# A nanobody against phosphoheptose isomerase

The starting design is a 121-residue nanobody (VHH), modelled with all three CDR loops against a patch of helices and loops on phosphoheptose isomerase from Neisseria meningitidis serogroup A. Every structure and outcome here is computed, and none is measured in a laboratory.

Target sequence: MTTLQERVAAHFAESIRAKQEAGKVLVEPTVQAAELMLQCLMNDGKILACGNGGSAADAQHFAAEMTGRFEKERMELAAVALTTDTSALTAIGNDYGFDHVFSKQVRALGRAGDVLVGISTSGNSANVIEAVKAAHERDMHVIALTGRDGGKIAAILKDTDVLLNVPHPRTARIQENHILLIHAMCDCIDSVLLEGM

Starting binder: QLQLVETGGGLVKPGGSLRLSCVVSGFGARPSNMAWVRQAPGKELEWVSSIIRILGKTYYEDSVKGRFTISTDNAKNTLYLQMSSLKPEDTAVYYCARLKYVDLQWYYDHWGQGTQVTVSS

Numbering runs sequentially along each chain, not by an antibody scheme. The binder's Ile54, Tyr101 and Trp106 gather around target Met42, while its Ser32 and Arg53 make polar contacts with target Asp44. Each variant mutates the working design, meaning the best binder so far.

## CDR3 and the surroundings of target Met42

Binder Tyr101 rests on target Leu38 and Met42, with a backbone hydrogen bond to Asn43. Is p.Tyr101Phe deleterious to binding?

Result: No; it is predicted to be advantageous, and it enters the working design. Phe101 keeps the same contacts, so these do not explain the gain. Shedding a hydroxyl may suit the nonpolar surroundings.

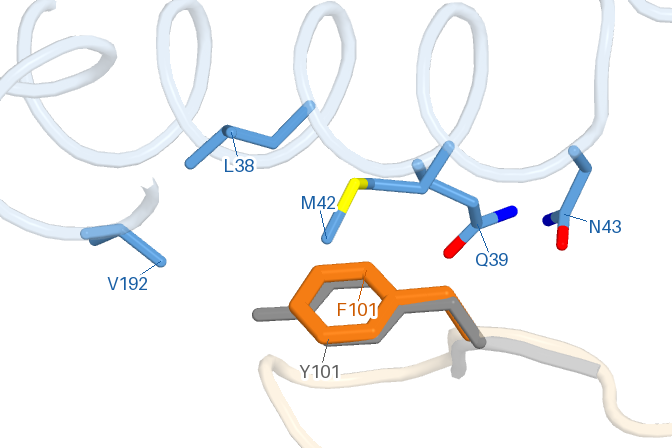
The p.Tyr101Phe site, with the old side chain gray, the new one orange, and target residues including Leu38, Met42 and Asn43 blue. Dashes in these pictures mark polar contacts in a single prediction; only those that persist from model to model count as bonds in the text.

Binder Asn33 hydrogen-bonds to the backbone of target Met42, Lys100 grazes target Asn43, and Trp106 lies against Met42. Does the variant with p.Asn33Lys, p.Lys100Tyr and p.Trp106Ile show enhanced affinity?

Result: No, predicted affinity is diminished. Lys33 pairs with target Asp44 while Arg53 loses that salt bridge, Tyr100 meets Asn43, and Ile106 has no lasting contact. Losing the backbone hydrogen bond and the tryptophan's cover of Met42 may outweigh the gains.

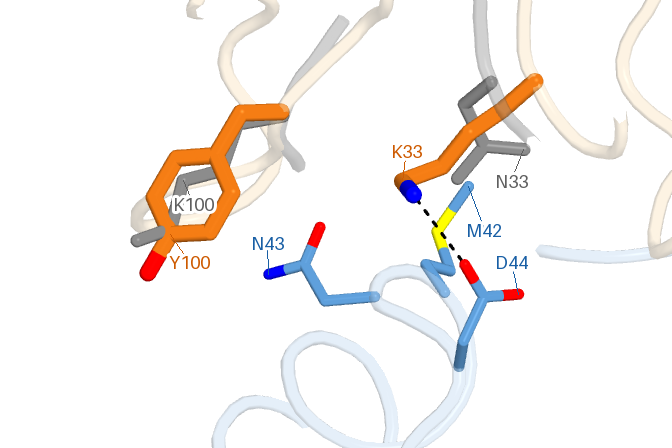
Mutations p.Asn33Lys and p.Lys100Tyr beside target Met42, Asn43 and Asp44.

Binder Arg53 forms a salt bridge with target Asp44, Lys100 brushes target Asn43, and Leu104 contacts target Glu35. Do p.Arg53Lys, p.Lys100Arg and p.Leu104Met together favour or disfavour binding?

Result: They slightly favour predicted binding, and all are carried forward. Lys53 keeps the bridge, Arg100 settles against Asn43, and Met104 adds target Leu38 and Val192. Flexible methionine plausibly reaches more nonpolar surface, though its share of the gain is unknown.

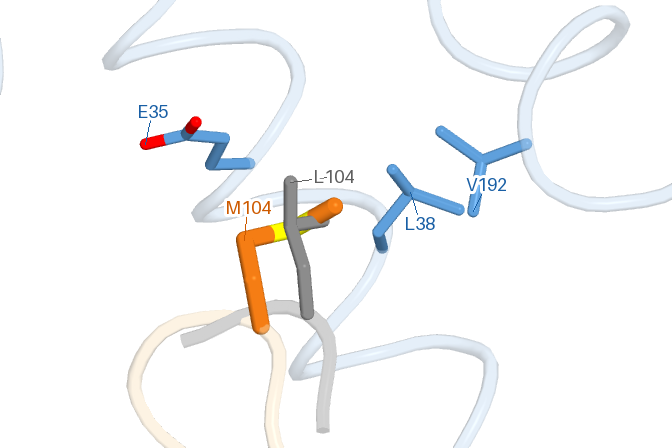
Mutation p.Leu104Met beside target Glu35, Leu38 and Val192.

Binder Ile54 sits among target Leu41, Met42, Met75, Leu77 and Leu193, while binder Phe101 and Trp106 also touch Met42. Does combining p.Ile54Val, p.Phe101Tyr and p.Trp106Phe affect binding?

Result: It seems to: modelled binding weakens. Tyr101 and Phe106 preserve their predecessors' contacts, but Val54 retains only Met42. Valine may underfill this hydrophobic patch, and the variant also reverses the earlier helpful mutation at 101.

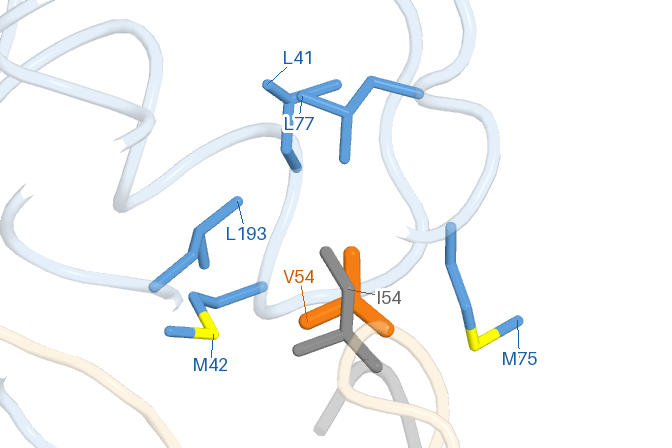
Mutation p.Ile54Val with target Leu41, Met42, Met75, Leu77 and Leu193.

## The target helix at Glu35 and Gln39, and the neighbouring patch

Binder Gly56 has no regular partner, and Val102 and Asp103 only skim target Gln39. Does the combination of p.Gly56Glu, p.Val102Glu and p.Asp103Gly improve binding, or is it a liability?

Result: It improves predicted binding and becomes the working design. Glu102 now lies against Gln39, Gly103 still skims it, and Glu56 stays free. The longer polar side chain may suit glutamine, or glycine may relax the loop; these effects cannot be separated here.

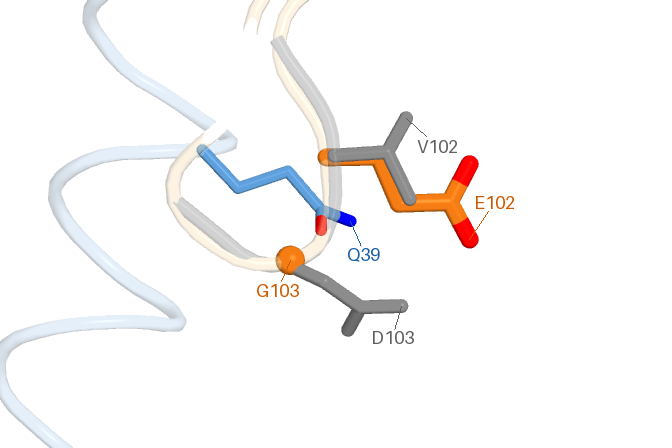
Mutations p.Val102Glu and p.Asp103Gly near target Gln39.

Binder Ile54 contacts target Leu41, Met42 and Leu77; binder Met104 spans target Glu35, Leu38 and Val192; and binder Trp106 covers Met42. True or false: p.Ile54Phe, p.Met104Phe and p.Trp106Ile together change binding very little.

Result: False; predicted binding deteriorates sharply. Both phenylalanines keep the old partners, but Ile106 leaves Met42, and binder Lys53, Phe101 and Glu102 each lose an interaction. The rigid rings and missing tryptophan may shift how the loops sit.

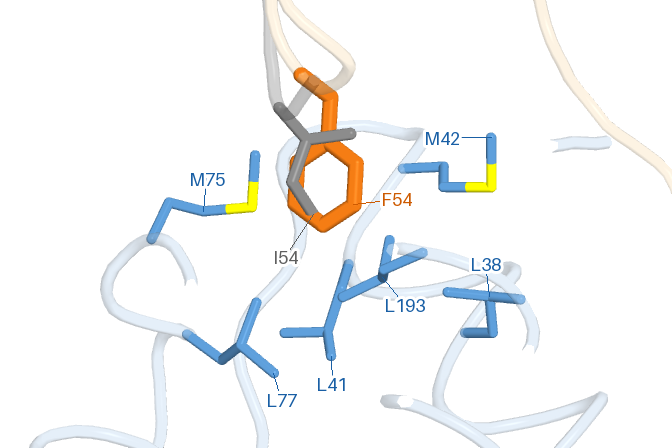
Mutation p.Ile54Phe among target residues including Leu41, Met42, Leu77 and Leu193.

Binder Glu56 is free, Glu102 leans on target Gln39, and Met104 touches target Glu35, Leu38 and Val192. Are p.Glu56Tyr, p.Glu102Leu and p.Met104Phe jointly deleterious?

Result: Yes, strongly deleterious in the prediction. Leu102 nearly lets go of Gln39, yet Tyr56 gains target Met75 and Glu76, and Phe104 adds target Met197. The contacts do not account for so large a decline.

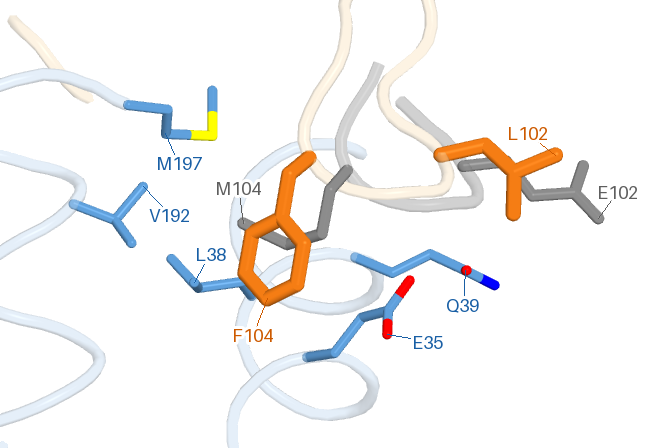
Mutations p.Met104Phe and p.Glu102Leu with target Glu35, Leu38, Gln39, Val192 and Met197.

Binder Glu102 sits against target Gln39. Does the p.Glu102Thr variant show enhanced affinity over the working design?

Result: No, computed affinity is comparable, and Glu102 stays. Thr102 only grazes Gln39, while binder Tyr59 gains a hydrogen bond to the backbone of target Met197. Close contact with Gln39 appears dispensable.

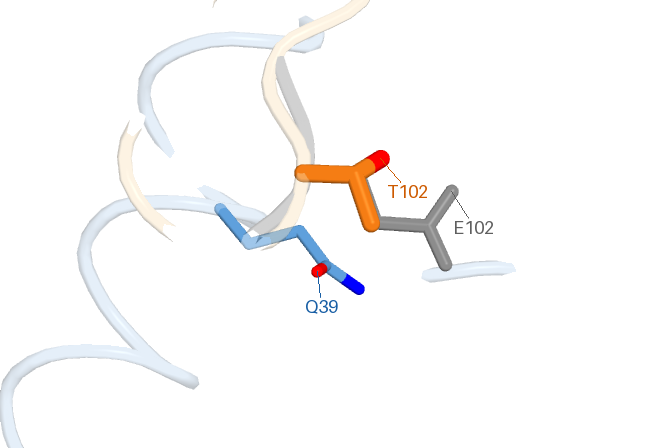
Mutation p.Glu102Thr beside target Gln39.

Binder Lys53 pairs with target Asp44, and Leu55 brushes target Met75 and Leu193. Binder Met104 spans target Glu35, Leu38 and Val192. Do p.Lys53Tyr, p.Leu55Met and p.Met104Arg together favour or disfavour binding?

Result: They disfavour modelled binding. Tyr53 trades Asp44 for Met75, and Met55 spreads over target Met42, Leu193, Gly196 and Met197. Binder Arg104 forms a salt bridge with Glu35 but abandons Leu38 and Val192, perhaps a poor exchange for nonpolar packing.

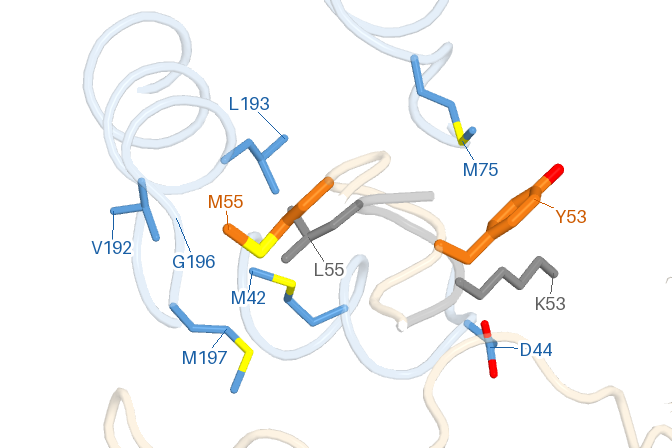
Mutations p.Leu55Met and p.Lys53Tyr with target residues including Met42, Asp44, Met75 and Met197.

Binder Ile54 and Phe101 flank target Met42, and binder Met104 reaches target Glu35, Leu38 and Val192. Does combining p.Ile54Met, p.Phe101Tyr and p.Met104Tyr affect binding?

Result: It doesn't appear to in the prediction, so the working design stands. Met54 keeps isoleucine's partners and adds target Leu193, Tyr101 adds target Gln39, and Tyr104 hydrogen-bonds to Glu35 but leaves Leu38. Gains and losses may cancel.

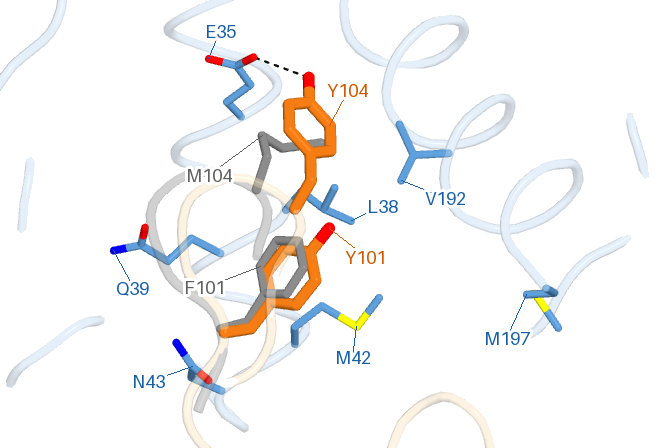
Mutations p.Phe101Tyr and p.Met104Tyr with target residues including Glu35, Leu38, Gln39 and Met42.

## The polar edge at target Asn43 and Asp44

Binder Ser32 hydrogen-bonds to target Asp44, Lys57 has no stable partner, and Arg100 rests on target Asn43. Does the set p.Ser32Arg, p.Lys57Phe and p.Arg100Trp improve binding, or is it a liability?

Result: It's a predicted liability. Phe57 stays free and Trp100 keeps Asn43. Binder Arg32 and Arg30 both bridge to Asp44, while Lys53 loses its bridge and Ile54 loses target Leu77. Crowding positive charges around one carboxylate may unsettle CDR2.

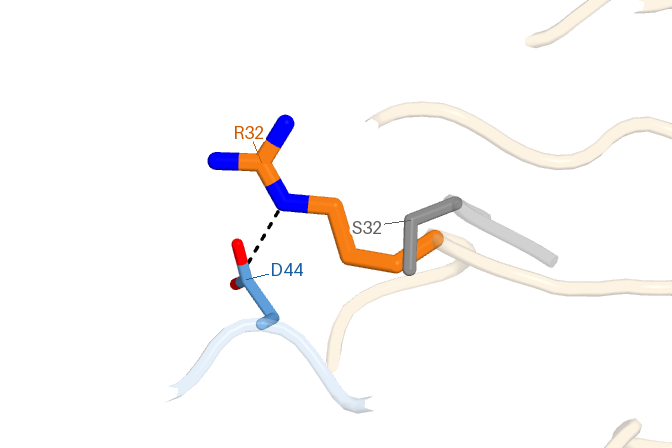
Mutation p.Ser32Arg beside target Asp44.

Binder Pro31 makes no sustained contact with the target. True or false: p.Pro31Val changes binding very little.

Result: True, as modelled, and it is not adopted. Val31 also stays clear of the target, which probably explains the tolerance.

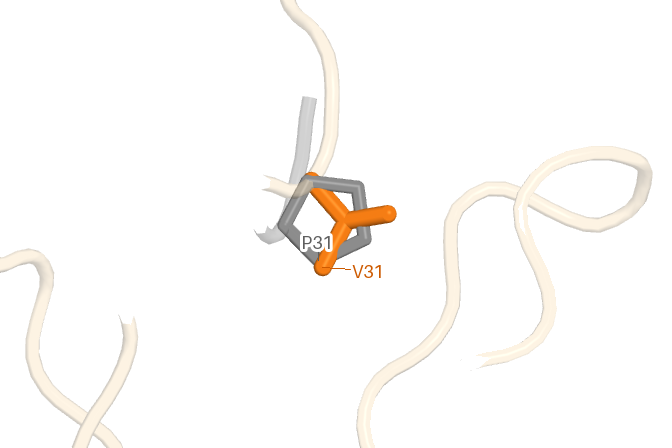
Mutation p.Pro31Val, with no target residue near enough to draw.

Binder Lys53 holds a salt bridge to target Asp44. Is p.Lys53Gly deleterious to binding?

Result: No, it is predicted to be neutral, and Lys53 is retained. The bridge disappears, as does binder Ile54's contact with target Leu77, while Met104 gains target Met197. The charge pair may contribute little because water competes for both partners.

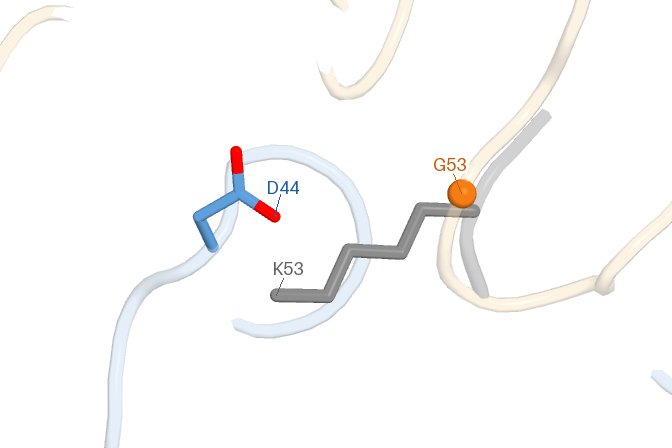
Mutation p.Lys53Gly near target Asp44.

Binder Arg100 lies along target Asn43. Does the p.Arg100His variant show enhanced affinity?

Result: No, expected affinity is comparable, and Arg100 remains. The shorter histidine hardly reaches Asn43, suggesting that this side-chain contact matters little.

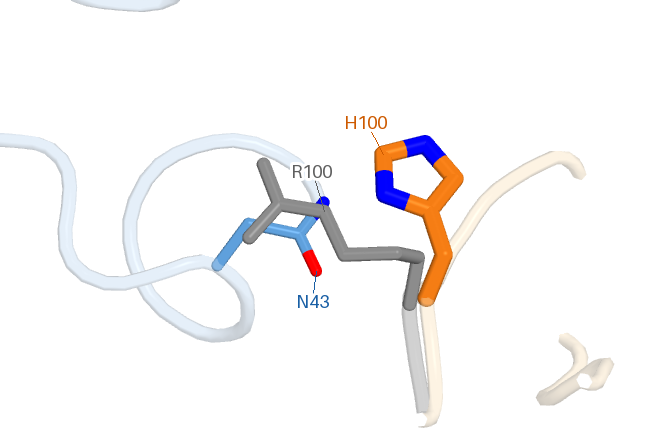
Mutation p.Arg100His beside target Asn43.

Binder Arg30, Pro31 and Asp109 all lack persistent target contacts. Do p.Arg30Asn, p.Pro31Val and p.Asp109Ser together favour or disfavour binding?

Result: They are predicted to do neither and are not kept. Asn30 just brushes target Asp44 and the other two remain unengaged, consistent with peripheral positions.

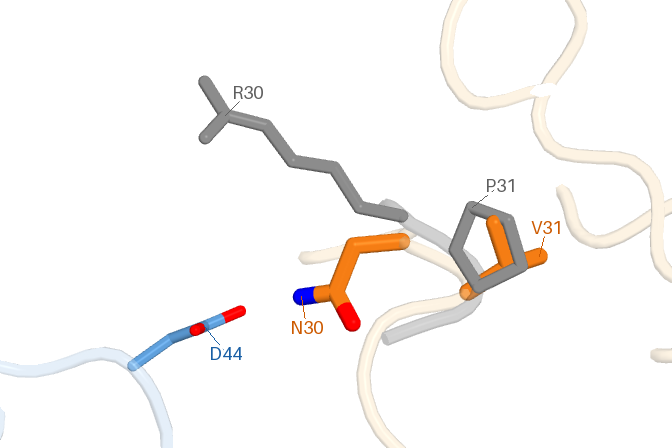
Mutations p.Arg30Asn and p.Pro31Val with target Asp44.

## The loops flanking target Leu41 and Met42

Binder Asn33 bonds to the backbone of target Met42, Glu102 meets target Gln39, and Phe101 covers target Leu38, Met42 and Met197. Does combining p.Asn33Glu, p.Phe101Leu and p.Glu102Leu affect binding?

Result: It seems to: predicted binding weakens greatly. The binder cannot be placed reliably, so its new contacts are unknown. A negative charge near target Asp44 and the loss of a central aromatic ring are possible causes.

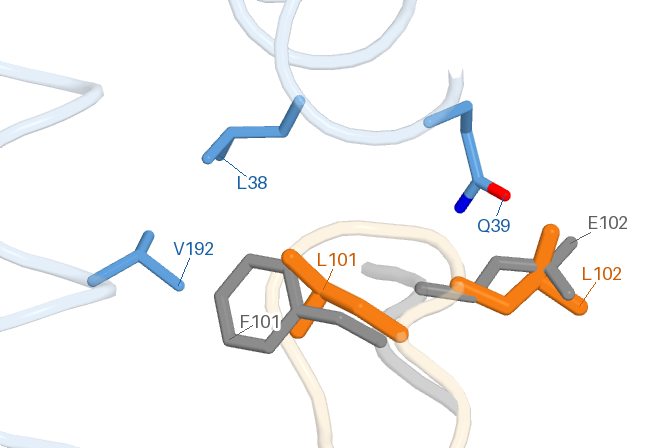
Mutations p.Phe101Leu and p.Glu102Leu near target Leu38, Gln39 and Val192, with the old binder superimposed on the new pose.

Binder Ile54 nestles against target Leu41, Met42 and Leu77. Binder Glu102 touches target Gln39, and Met104 spans target Glu35, Leu38 and Val192. Does the set p.Ile54Tyr, p.Glu102Asn and p.Met104Phe improve binding, or is it a liability?

Result: It's a major liability in the prediction. Tyr54 swaps Leu77 for target Met75, Asn102 skims Gln39, and Phe104 is left grazing Glu35. The two rings may fit poorly where aliphatic side chains sat.

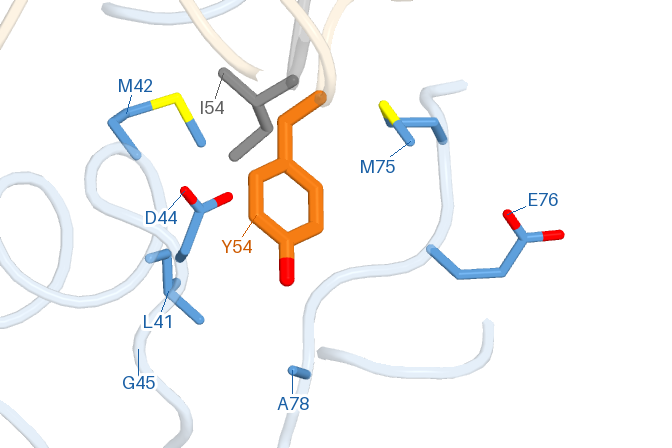
Mutation p.Ile54Tyr among target residues including Leu41, Met42 and Met75.

Binder Lys53 pairs with target Asp44, Glu56 is free, and Ile54 contacts target Leu41, Met42 and Leu77. True or false: p.Lys53His, p.Ile54His and p.Glu56Leu together change binding very little.

Result: False; computed binding deteriorates severely. His53 and Leu56 meet target Met75, His54 keeps only Met42, and binder Met104 loses target Leu38 and Val192. Since removing the Lys53 bridge alone is neutral, polar histidine in the hydrophobic site at 54 is a likelier cause, though it is not tested alone.

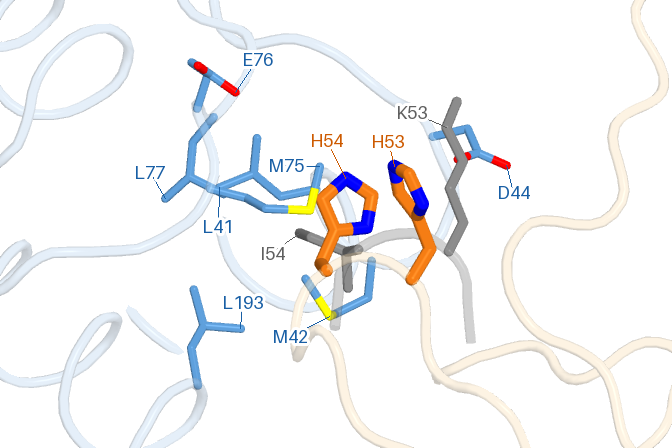
Mutations p.Ile54His and p.Lys53His with target residues including Leu41, Met42, Asp44, Met75 and Leu77.

## The whole interface

The best design carries p.Arg53Lys, p.Gly56Glu, p.Lys100Arg, p.Tyr101Phe, p.Val102Glu, p.Asp103Gly and p.Leu104Met. It is predicted to bind far better than the start, with moderate confidence in the modelled interface.

Final binder: QLQLVETGGGLVKPGGSLRLSCVVSGFGARPSNMAWVRQAPGKELEWVSSIIKILEKTYYEDSVKGRFTISTDNAKNTLYLQMSSLKPEDTAVYYCARLRFEGMQWYYDHWGQGTQVTVSS

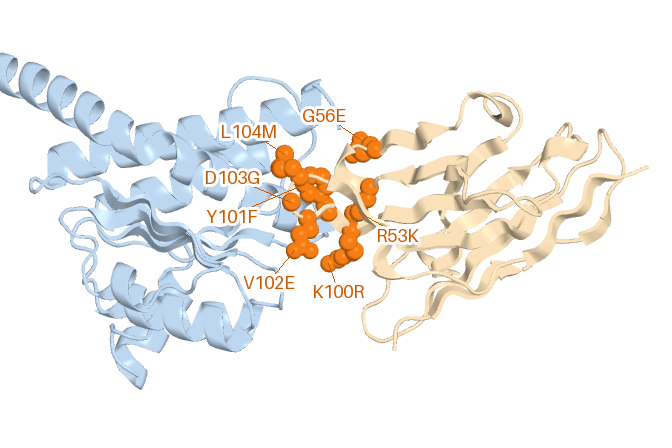
The final complex, with the target pale blue, the binder pale orange, and side chains that differ from the start as orange spheres.

The predictions favour a binder that surrounds target Met42 and its neighbouring leucines with well-fitted hydrophobic side chains. On the binder, that means phenylalanine at 101, the only gain shown by a single mutation, along with isoleucine or perhaps methionine at 54 and tryptophan at 106. Methionine at 104 extends the packing to target Leu38 and Val192. Small polar residues suit binder positions 32 and 33, where serine and asparagine hydrogen-bond to target Asp44 and the Met42 backbone respectively. Binder positions 31, 53, 100 and 102 each tolerate the single substitution tried.

The warnings come from combined mutations, so they are inferences. Predicted binding falls whenever binder Asn33 or Trp106 is replaced, and whenever position 54 becomes valine or an aromatic residue. It falls steeply in every variant with Leu102 or Phe104, although a variant with tyrosine at 104 is tolerated. Extra salt bridges to target Glu35 or Asp44 do not rescue the variants that gain them, so the predictions favour preserving the hydrophobic fit over adding charge pairs.